User: The target is a dehydratase from Actinomycetes.

Target sequence: MTSVETPTQKTIKIKELRALIDVELGPSKVQTISQERINLFAEATGDWQWIHTDPEKAKDSPFGSTIAHGFLVLSLIAGINQDLLQITDAKNRLNYGLDRVRFPASLPVDSLVHGYTTLRSVQSVPKGIQLKFEVRVQAVGQTKPVCIAEFISLIPGERLDTED

Starting nanobody, numbered sequentially along the chain: QVKLQESGGGLVQPGGSLRLSCASSVPISSFVAMGWYRQAPGKQRELVAGILLNGRTDYADSVKGRFTISRDDAKNTVFLQMNSLTTEDTAVYYCNAVTIRNLYLRDYWGQGTQVTVSS

Co-folded model of the target and the binder:
Amino acid sequence: MTSVETPTQKTIKIKELRALIDVELGPSKVQTISQERINLFAEATGDWQWIHTDPEKAKDSPFGSTIAHGFLVLSLIAGINQDLLQITDAKNRLNYGLDRVRFPASLPVDSLVHGYTTLRSVQSVPKGIQLKFEVRVQAVGQTKPVCIAEFISLIPGERLDTED
Amino acid sequence: QVKLQESGGGLVQPGGSLRLSCASSVPISSFVAMGWYRQAPGKQRELVAGILLNGRTDYADSVKGRFTISRDDAKNTVFLQMNSLTTEDTAVYYCNAVTIRNLYLRDYWGQGTQVTVSS
Repeated sequence: MTSVETPTQKTIKIKELRALIDVELGPSKVQTISQERINLFAEATGDWQWIHTDPEKAKDSPFGSTIAHGFLVLSLIAGINQDLLQITDAKNRLNYGLDRVRFPASLPVDSLVHGYTTLRSVQSVPKGIQLKFEVRVQAVGQTKPVCIAEFISLIPGERLDTED
Repeated sequence: QVKLQESGGGLVQPGGSLRLSCASSVPISSFVAMGWYRQAPGKQRELVAGILLNGRTDYADSVKGRFTISRDDAKNTVFLQMNSLTTEDTAVYYCNAVTIRNLYLRDYWGQGTQVTVSS
């Protein structure tokens, strides 16, 4: 065995979006979720629960360590999507919303995370082009993803070509 | 040149046990993680057991309590002890090792060893 699995990333134009439907992209760049990052998220959000921020107390928990906030992990999906998919003629992409979000596994401190994104639909809507992605965040060495999210992005002021 | 070589597969009856070994041509302390994947015919390859450099382990729900992953750094070897085997465990088992290069994960794979659970 000599080959390394090559990340699949894409740089495309709006007219190419339909062809990307159901093509999984990834893995994204690897990130370490350090205690310092967790504490910064706690500060930013006000969520200082001990399981995230008190390493000594968390040692005695079922996790054996502190764990990242589920919402910290969720917050990574926009950056993961931007790492994996560049749309060169979209001047703006807005984080429009989320549909379903699940957290199948906890993320221990200092875990190495990366993600995958799959475009599931592309639609013209009154405000522009709506994109729906399925994003999964994966920790190295864990059998379940730490987050699965249906992420909605909007390219404002644009329309897809129709059959014209 | 990283090479991973699996051994210990074979034919076993339901309820039986097997122990898989994965020998590495380089120190296993050089990997951030190692694991065992399996692939049954017509199915996608799945991670069944993982072990981090720090010793933390994780298992797929389908094998929890029956399979145990372990590492022996002095022998450059990772093991998978498989107990209470069922026909659903029939697959090719692949050893995996992971490094990071240029901010991306880099996987190394063995050639696989067949495990067949049949009466």

Expert: All structures and outcomes here are computed, with each verdict resting on a predicted interface rather than a laboratory measurement.

User: What happens with Asp107Lys and Tyr108Lys in the nanobody's CDR3?

Expert: Computed binding goes up, and this variant becomes the baseline. Asp107 sits near the like-charged Glu5 of the target, whereas Lys107 just brushes that strand. Lys108 rests against target Val4, where tyrosine has no steady contact, and the nanobody's Trp109 gains a backbone hydrogen bond with target Ser3. Relief of charge repulsion is a plausible cause, though neither swap is tested alone.

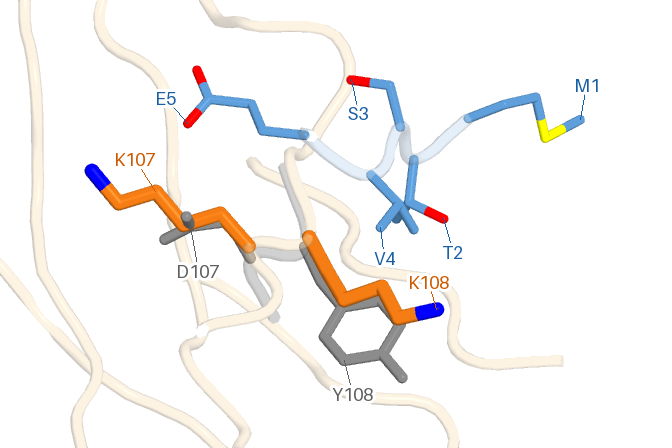
Asp107Lys and Tyr108Lys beside target Ser3, Val4 and Glu5, with old side chains gray, new ones orange and target residues blue. Throughout, dashed lines are the polar contacts of just the one model drawn; the text follows the consensus of the predictions, so the two can differ.

User: What about Asp58Asn in CDR2, with Lys107Asp?

Expert: The variant ranks far lower, and no reliable binding arrangement emerges. In the baseline, Asp58 lies against target Gln142 and hydrogen-bonds to the backbone and side chain of Thr143. Asparagine trades an acceptor oxygen for a donor group, which may upset those bonds. Asp107 also restores a negative charge near target Glu5, so both swaps could contribute.

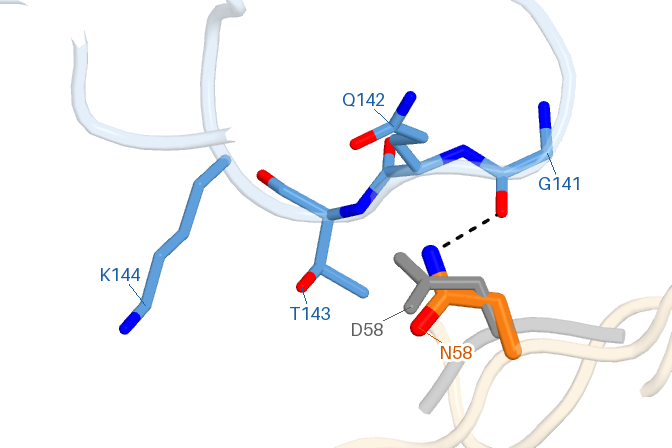
Asp58Asn by the target loop from Gly141 to Lys144.

User: And Ile100Val with Leu103Glu, both in CDR3?

Expert: The modelled interaction is about the same, so the baseline stays. Position 100 shifts from the target's Leu112 to its Val30, exchanging one hydrophobic partner for another. Glu103 forms a salt bridge with target Lys29, which leucine simply leans on, and keeps the backbone bond to Val30. Despite this and added backbone bonds to target Thr2 and Glu5, there is no net gain.

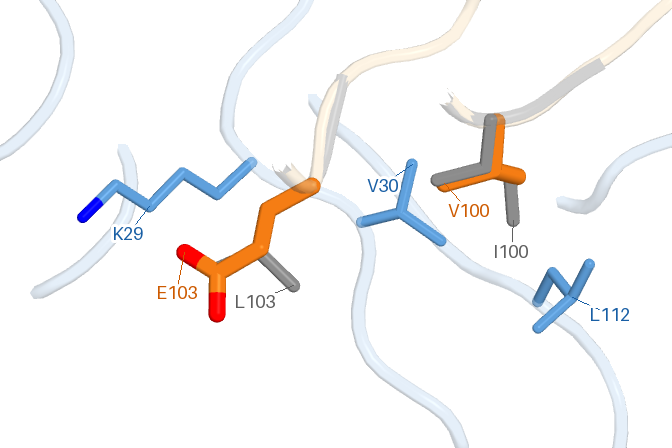
Leu103Glu and Ile100Val with target Lys29, Val30 and Leu112.

User: How does Asp58Asn fare alongside Leu105Ala?

Expert: Computed binding falls sharply, and the nanobody's placement becomes uncertain. Leu105 in CDR3 covers the target's Val30, His114 and Val140, and alanine has much less reach. However, Asp58Asn has already appeared in a variant with the same result, so this says little about alanine itself.

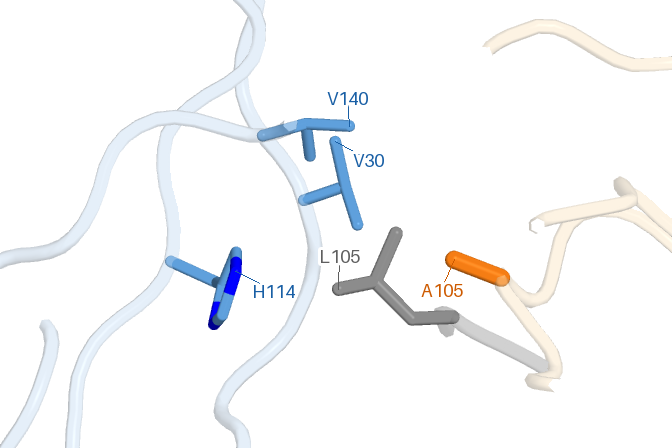
Leu105Ala near target Val30, His114 and Val140, with the variant laid onto the earlier design's pose.

User: Suppose Leu103Phe is paired with Tyr104Phe.

Expert: The modelled interaction gets weaker. Phe103 keeps leucine's contacts with target Lys29 and Val30. Phe104 still sits against target Pro7, Ser28 and Lys29, but it lacks the hydroxyl for tyrosine's hydrogen bonds to Gln9 and Asp83. That loss is a likely cause. The nanobody's Trp109 also loses its bond to target Ser3, while Lys107 gains a salt bridge with target Glu5.

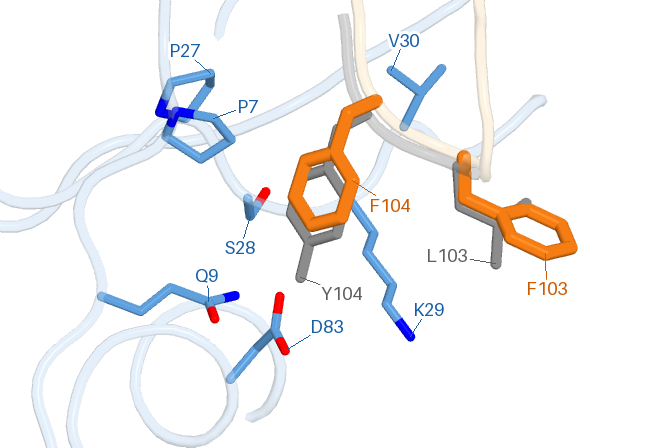
Tyr104Phe and Leu103Phe among target Pro7, Gln9, Lys29 and Asp83.

User: What do Val32Trp in CDR1 and Arg106Ile in CDR3 do?

Expert: Together they rank lower. Trp32 meets the same target residue as valine, Leu112, so its bulk finds no new partner. Ile106 only skims target Val4, which arginine lies against, and the nanobody's Lys108 loses its Val4 contact too. Crowding at 32 or a looser fit along that strand could be responsible.

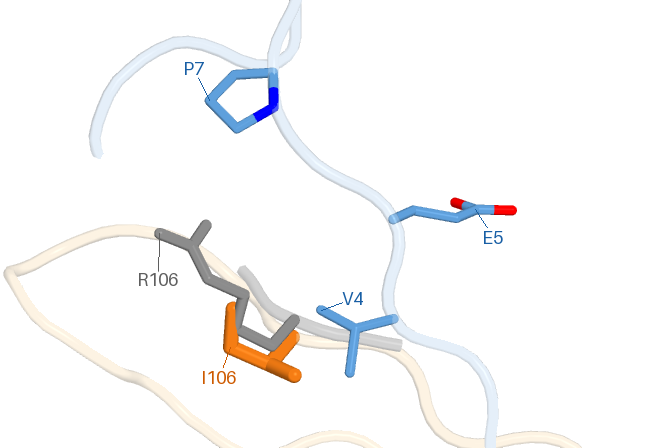
Arg106Ile near target Val4, Glu5 and Pro7.

User: What about Asp58Gly with Tyr104Phe?

Expert: Computed binding drops steeply, leaving no dependable model of the complex. Glycine has no side chain to bond with target Thr143, and phenylalanine has no hydroxyl for target Gln9 and Asp83. Since the earlier Phe104 variant still holds a defined position, losing Asp58 is probably the greater cost.

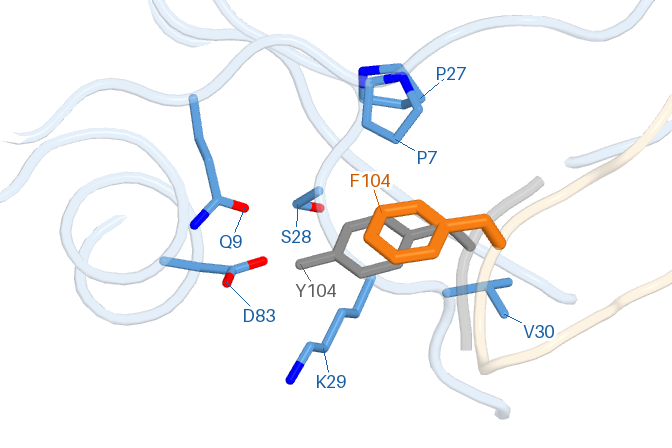
Tyr104Phe with target Pro7, Gln9, Ser28, Lys29 and Asp83.

User: And Leu105Asn with Lys107Arg?

Expert: This pair ranks much lower, and the prediction cannot place the nanobody with confidence. Asparagine would bring a polar amide to the largely hydrophobic patch of target Val30, His114 and Val140, where it may lack bonding partners. Arginine keeps the positive charge near target Glu5, making Asn105 the likelier cause, though the two are not separated.

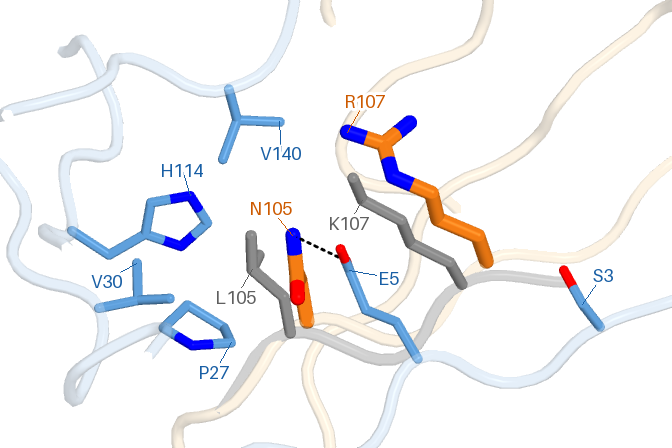
Leu105Asn and Lys107Arg with target Glu5, Val30, His114 and Val140.

User: How about Tyr59His in CDR2, plus Ile100Leu?

Expert: Computed binding is essentially unchanged. His59 loses tyrosine's backbone hydrogen bond to target Thr143, but the nanobody's Ala60 settles against that threonine, perhaps compensating. Leu100 moves from target Leu112 to Val30, as valine does, suggesting that several aliphatic side chains serve here.

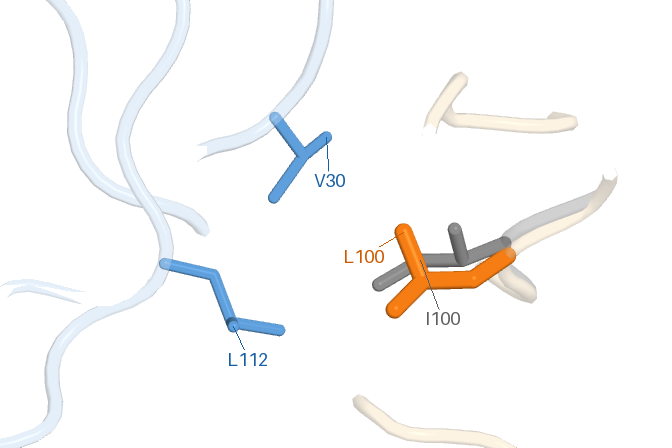
Ile100Leu with target Val30 and Leu112.

User: What comes of Tyr59Asp with Leu103Val?

Expert: The variant ranks level with the baseline and is not carried forward. Asp59 gives up the backbone bond to target Thr143, and the nanobody's Ala60 again moves in. Val103 retains both the contact with target Lys29 and the backbone bond to Val30. Neither position appears to need its original side chain.

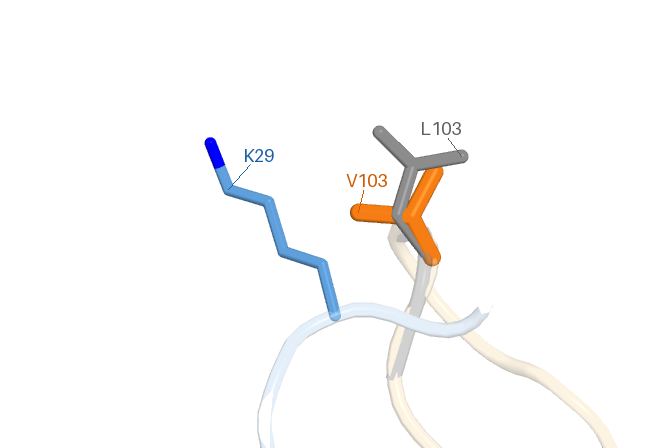
Leu103Val beside target Lys29.

User: What happens with Arg106Val and Lys108Tyr?

Expert: The modelled interaction gets stronger, making this the baseline. Val106 touches target Val4 more lightly than arginine does, while the restored Tyr108 takes over from lysine against Val4. The nanobody's Lys107 and Leu4 gain backbone bonds to target Glu5 and Thr2, respectively. Its Tyr104 draws closer to target Asp83, although Ile100 leaves target Leu112. CDR3 may now lie better along the target's N-terminal strand, but similar backbone bonds appear earlier without a gain, so they are not a full explanation.

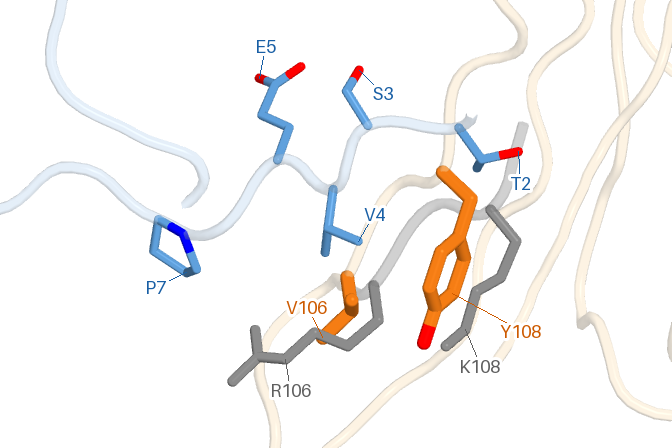
Lys108Tyr and Arg106Val along target Thr2, Ser3, Val4 and Glu5.

User: What about Gly50Asn in CDR2, with Leu105Met?

Expert: Computed binding goes down. Asn50 presses against target Gly141, which glycine hardly reaches. Leu105 in this baseline contacts target Pro27, Val30, His114 and Val140, but methionine keeps only Pro27 and His114. The nanobody's Lys107 also loses a hydrogen bond to target Tyr116. The longer methionine may fit awkwardly, or Asn50 may crowd the target loop.

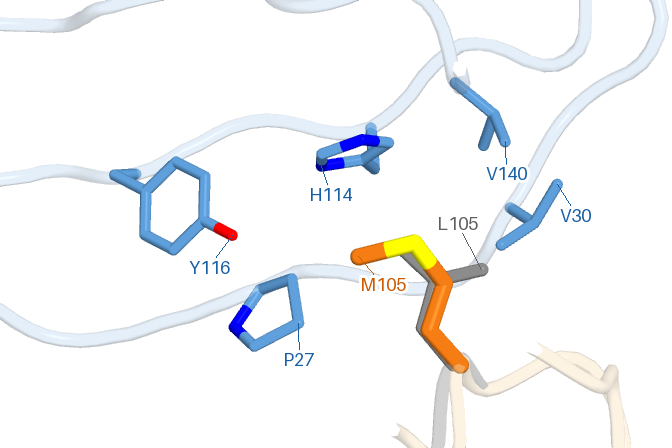
Leu105Met among target Pro27, Val30, His114, Tyr116 and Val140.

User: And Asp58Glu with Tyr104Trp?

Expert: The modelled interaction gets far weaker. Glu58 keeps the charge and touches target Gly141 and Gln142, but the bonds to Thr143 disappear, including the one from the nanobody's Tyr59. Trp104 occupies much of tyrosine's site without bonding to target Gln9 or Asp83. Both swaps preserve general chemistry, so exact reach and geometry seem to matter.

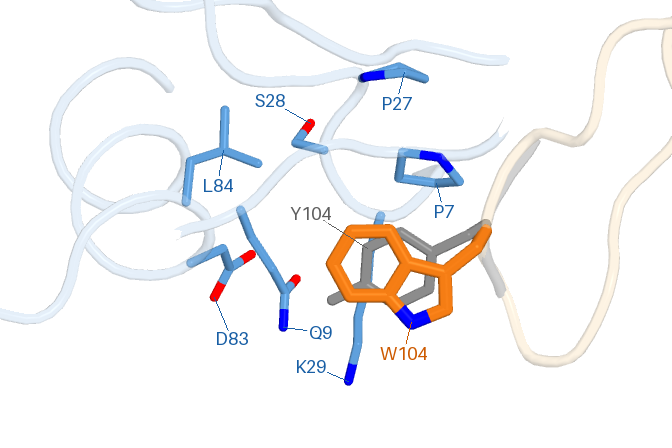
Tyr104Trp with target Pro7, Gln9, Ser28, Lys29 and Asp83.

User: How do Val32Phe and Tyr104Asn fare?

Expert: They rank lower than the baseline. Phe32, like valine, contacts only target Leu112. Asn104 touches target Pro7 and hydrogen-bonds to Lys29, but gives up tyrosine's contacts with Gln9, Ser28 and Asp83. A short polar group apparently cannot stand in for a ring tipped with a hydroxyl, although Phe32 may share the cost.

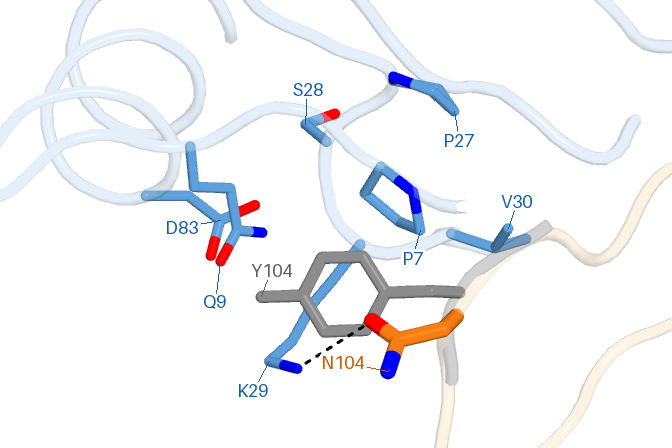
Tyr104Asn with target Pro7, Gln9, Lys29 and Asp83.

User: What do Leu103Gly and Leu105Ala do?

Expert: Computed binding goes up, and the pair joins the baseline. Gly103 keeps the bond to target Val30, which needs only backbone atoms. Ala105 merely grazes the patch that leucine covers. Meanwhile, contact with target Val140 passes from the nanobody's Leu52 to its Val98. Smaller side chains may let CDR3 settle differently, but the contacts do not clearly explain the gain. The result also points to Asp58Asn as the problem in the earlier Ala105 variant.

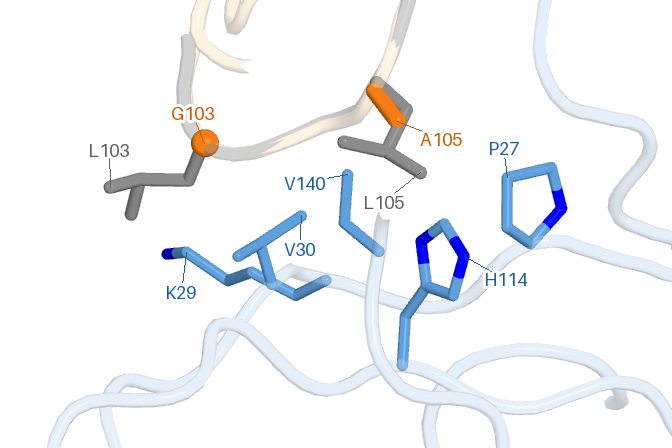
Leu105Ala and Leu103Gly near target Pro27, Lys29, Val30, His114 and Val140.

User: What about Leu52Phe and Tyr59Phe in CDR2?

Expert: The variant ranks far lower. Phe52 sits against target Val140 and Gly141, which leucine now only brushes, and Phe59 keeps the backbone bond to Thr143. The nanobody's Arg56 loses contact with target Pro108, but these changes hardly account for so large a fall. Since position 59 tolerates histidine and aspartate, bulk at 52 is the more plausible cause.

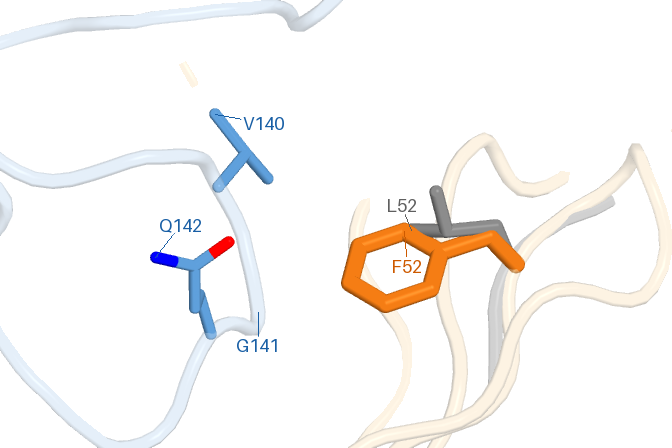
Leu52Phe beside target Val140, Gly141 and Gln142.

User: And Leu52Val with Asp58Lys?

Expert: The modelled interaction becomes much weaker. Val52 loses leucine's light touch on target Val140 and Gly141. Lys58 still meets target Gln142 but makes none of aspartate's bonds to Thr143. The nanobody's Tyr59 also loses its bond to Thr143, and its Asp61 loses a salt bridge with target Lys144. A long, positive side chain at 58 probably unsettles the hold on this loop, despite new framework contacts.

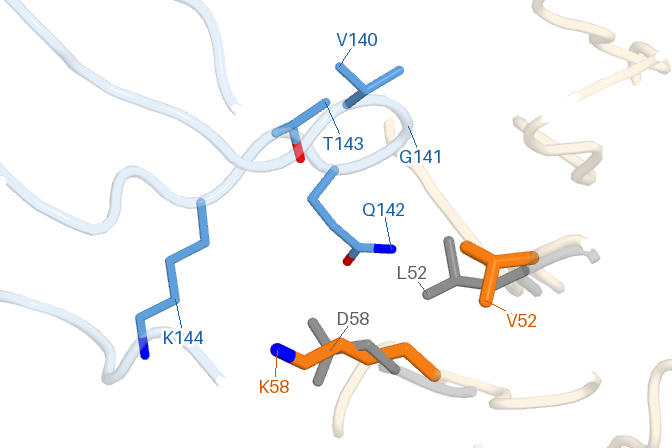
Asp58Lys and Leu52Val along the target segment from Val140 to Lys144.

User: What happens with Gly50Arg and Asp58Gly?

Expert: Computed binding goes down a long way. Arg50 reaches target Gln142, where glycine only skims Gly141, but Gly58 has no lasting contact. The nanobody's Tyr59, Asp61 and Val98 let go of target Thr143, Lys144 and Val140, respectively. Arginine may add crowding, yet the result matches every other variant lacking Asp58.

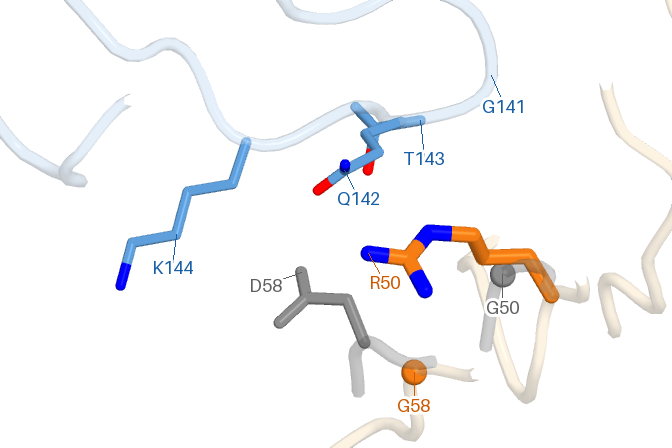
Asp58Gly and Gly50Arg by target Gly141, Gln142, Thr143 and Lys144.

User: Which design is best overall, and what does this target want from a binder?

Expert: The best carries Leu103Gly, Leu105Ala, Arg106Val and Asp107Lys, with Tyr108 restored. It ranks far higher than the start, and its predicted interface is confident.

Final sequence: QVKLQESGGGLVQPGGSLRLSCASSVPISSFVAMGWYRQAPGKQRELVAGILLNGRTDYADSVKGRFTISRDDAKNTVFLQMNSLTTEDTAVYYCNAVTIRNGYAVKYWGQGTQVTVSS

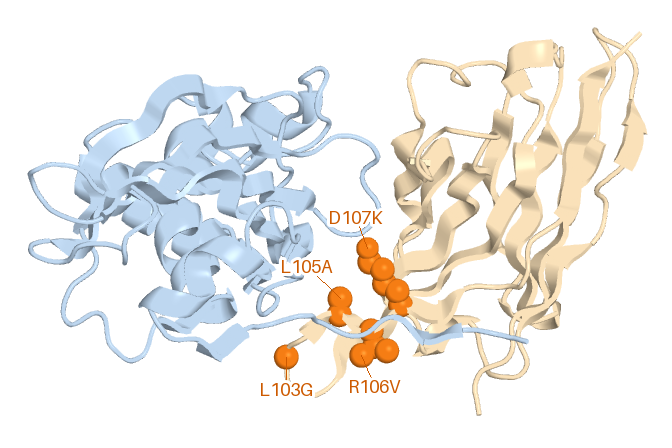
The whole final complex, with the target pale blue, the nanobody pale orange and side chains that differ from the start as orange spheres.

The swaps all come in pairs, so individual roles are inferred. The predictions most consistently favor Asp58, a short acidic side chain bonding to target Thr143, supported by the nanobody's Asp61 pairing with target Lys144. They also favor Tyr104, with its ring among target Pro7, Ser28 and Lys29 and its hydroxyl reaching Gln9 and Asp83.

Along the target's N-terminal strand, they favor backbone bonds from nanobody positions 4, 107 and 109, with Val106, an aromatic Tyr108 against target Val4, and lysine rather than an acid at 107 near target Glu5. Position 103 mainly supplies a backbone bond to target Val30, and glycine there works well with a small alanine at 105. Position 100 accepts several aliphatic residues, and 59 accepts histidine or aspartate.

The predictions argue against replacing Asp58 or Tyr104, even with close relatives. More tentatively, they disfavor aromatic bulk at 32 or 52, anything larger than glycine at 50, and asparagine or methionine at 105.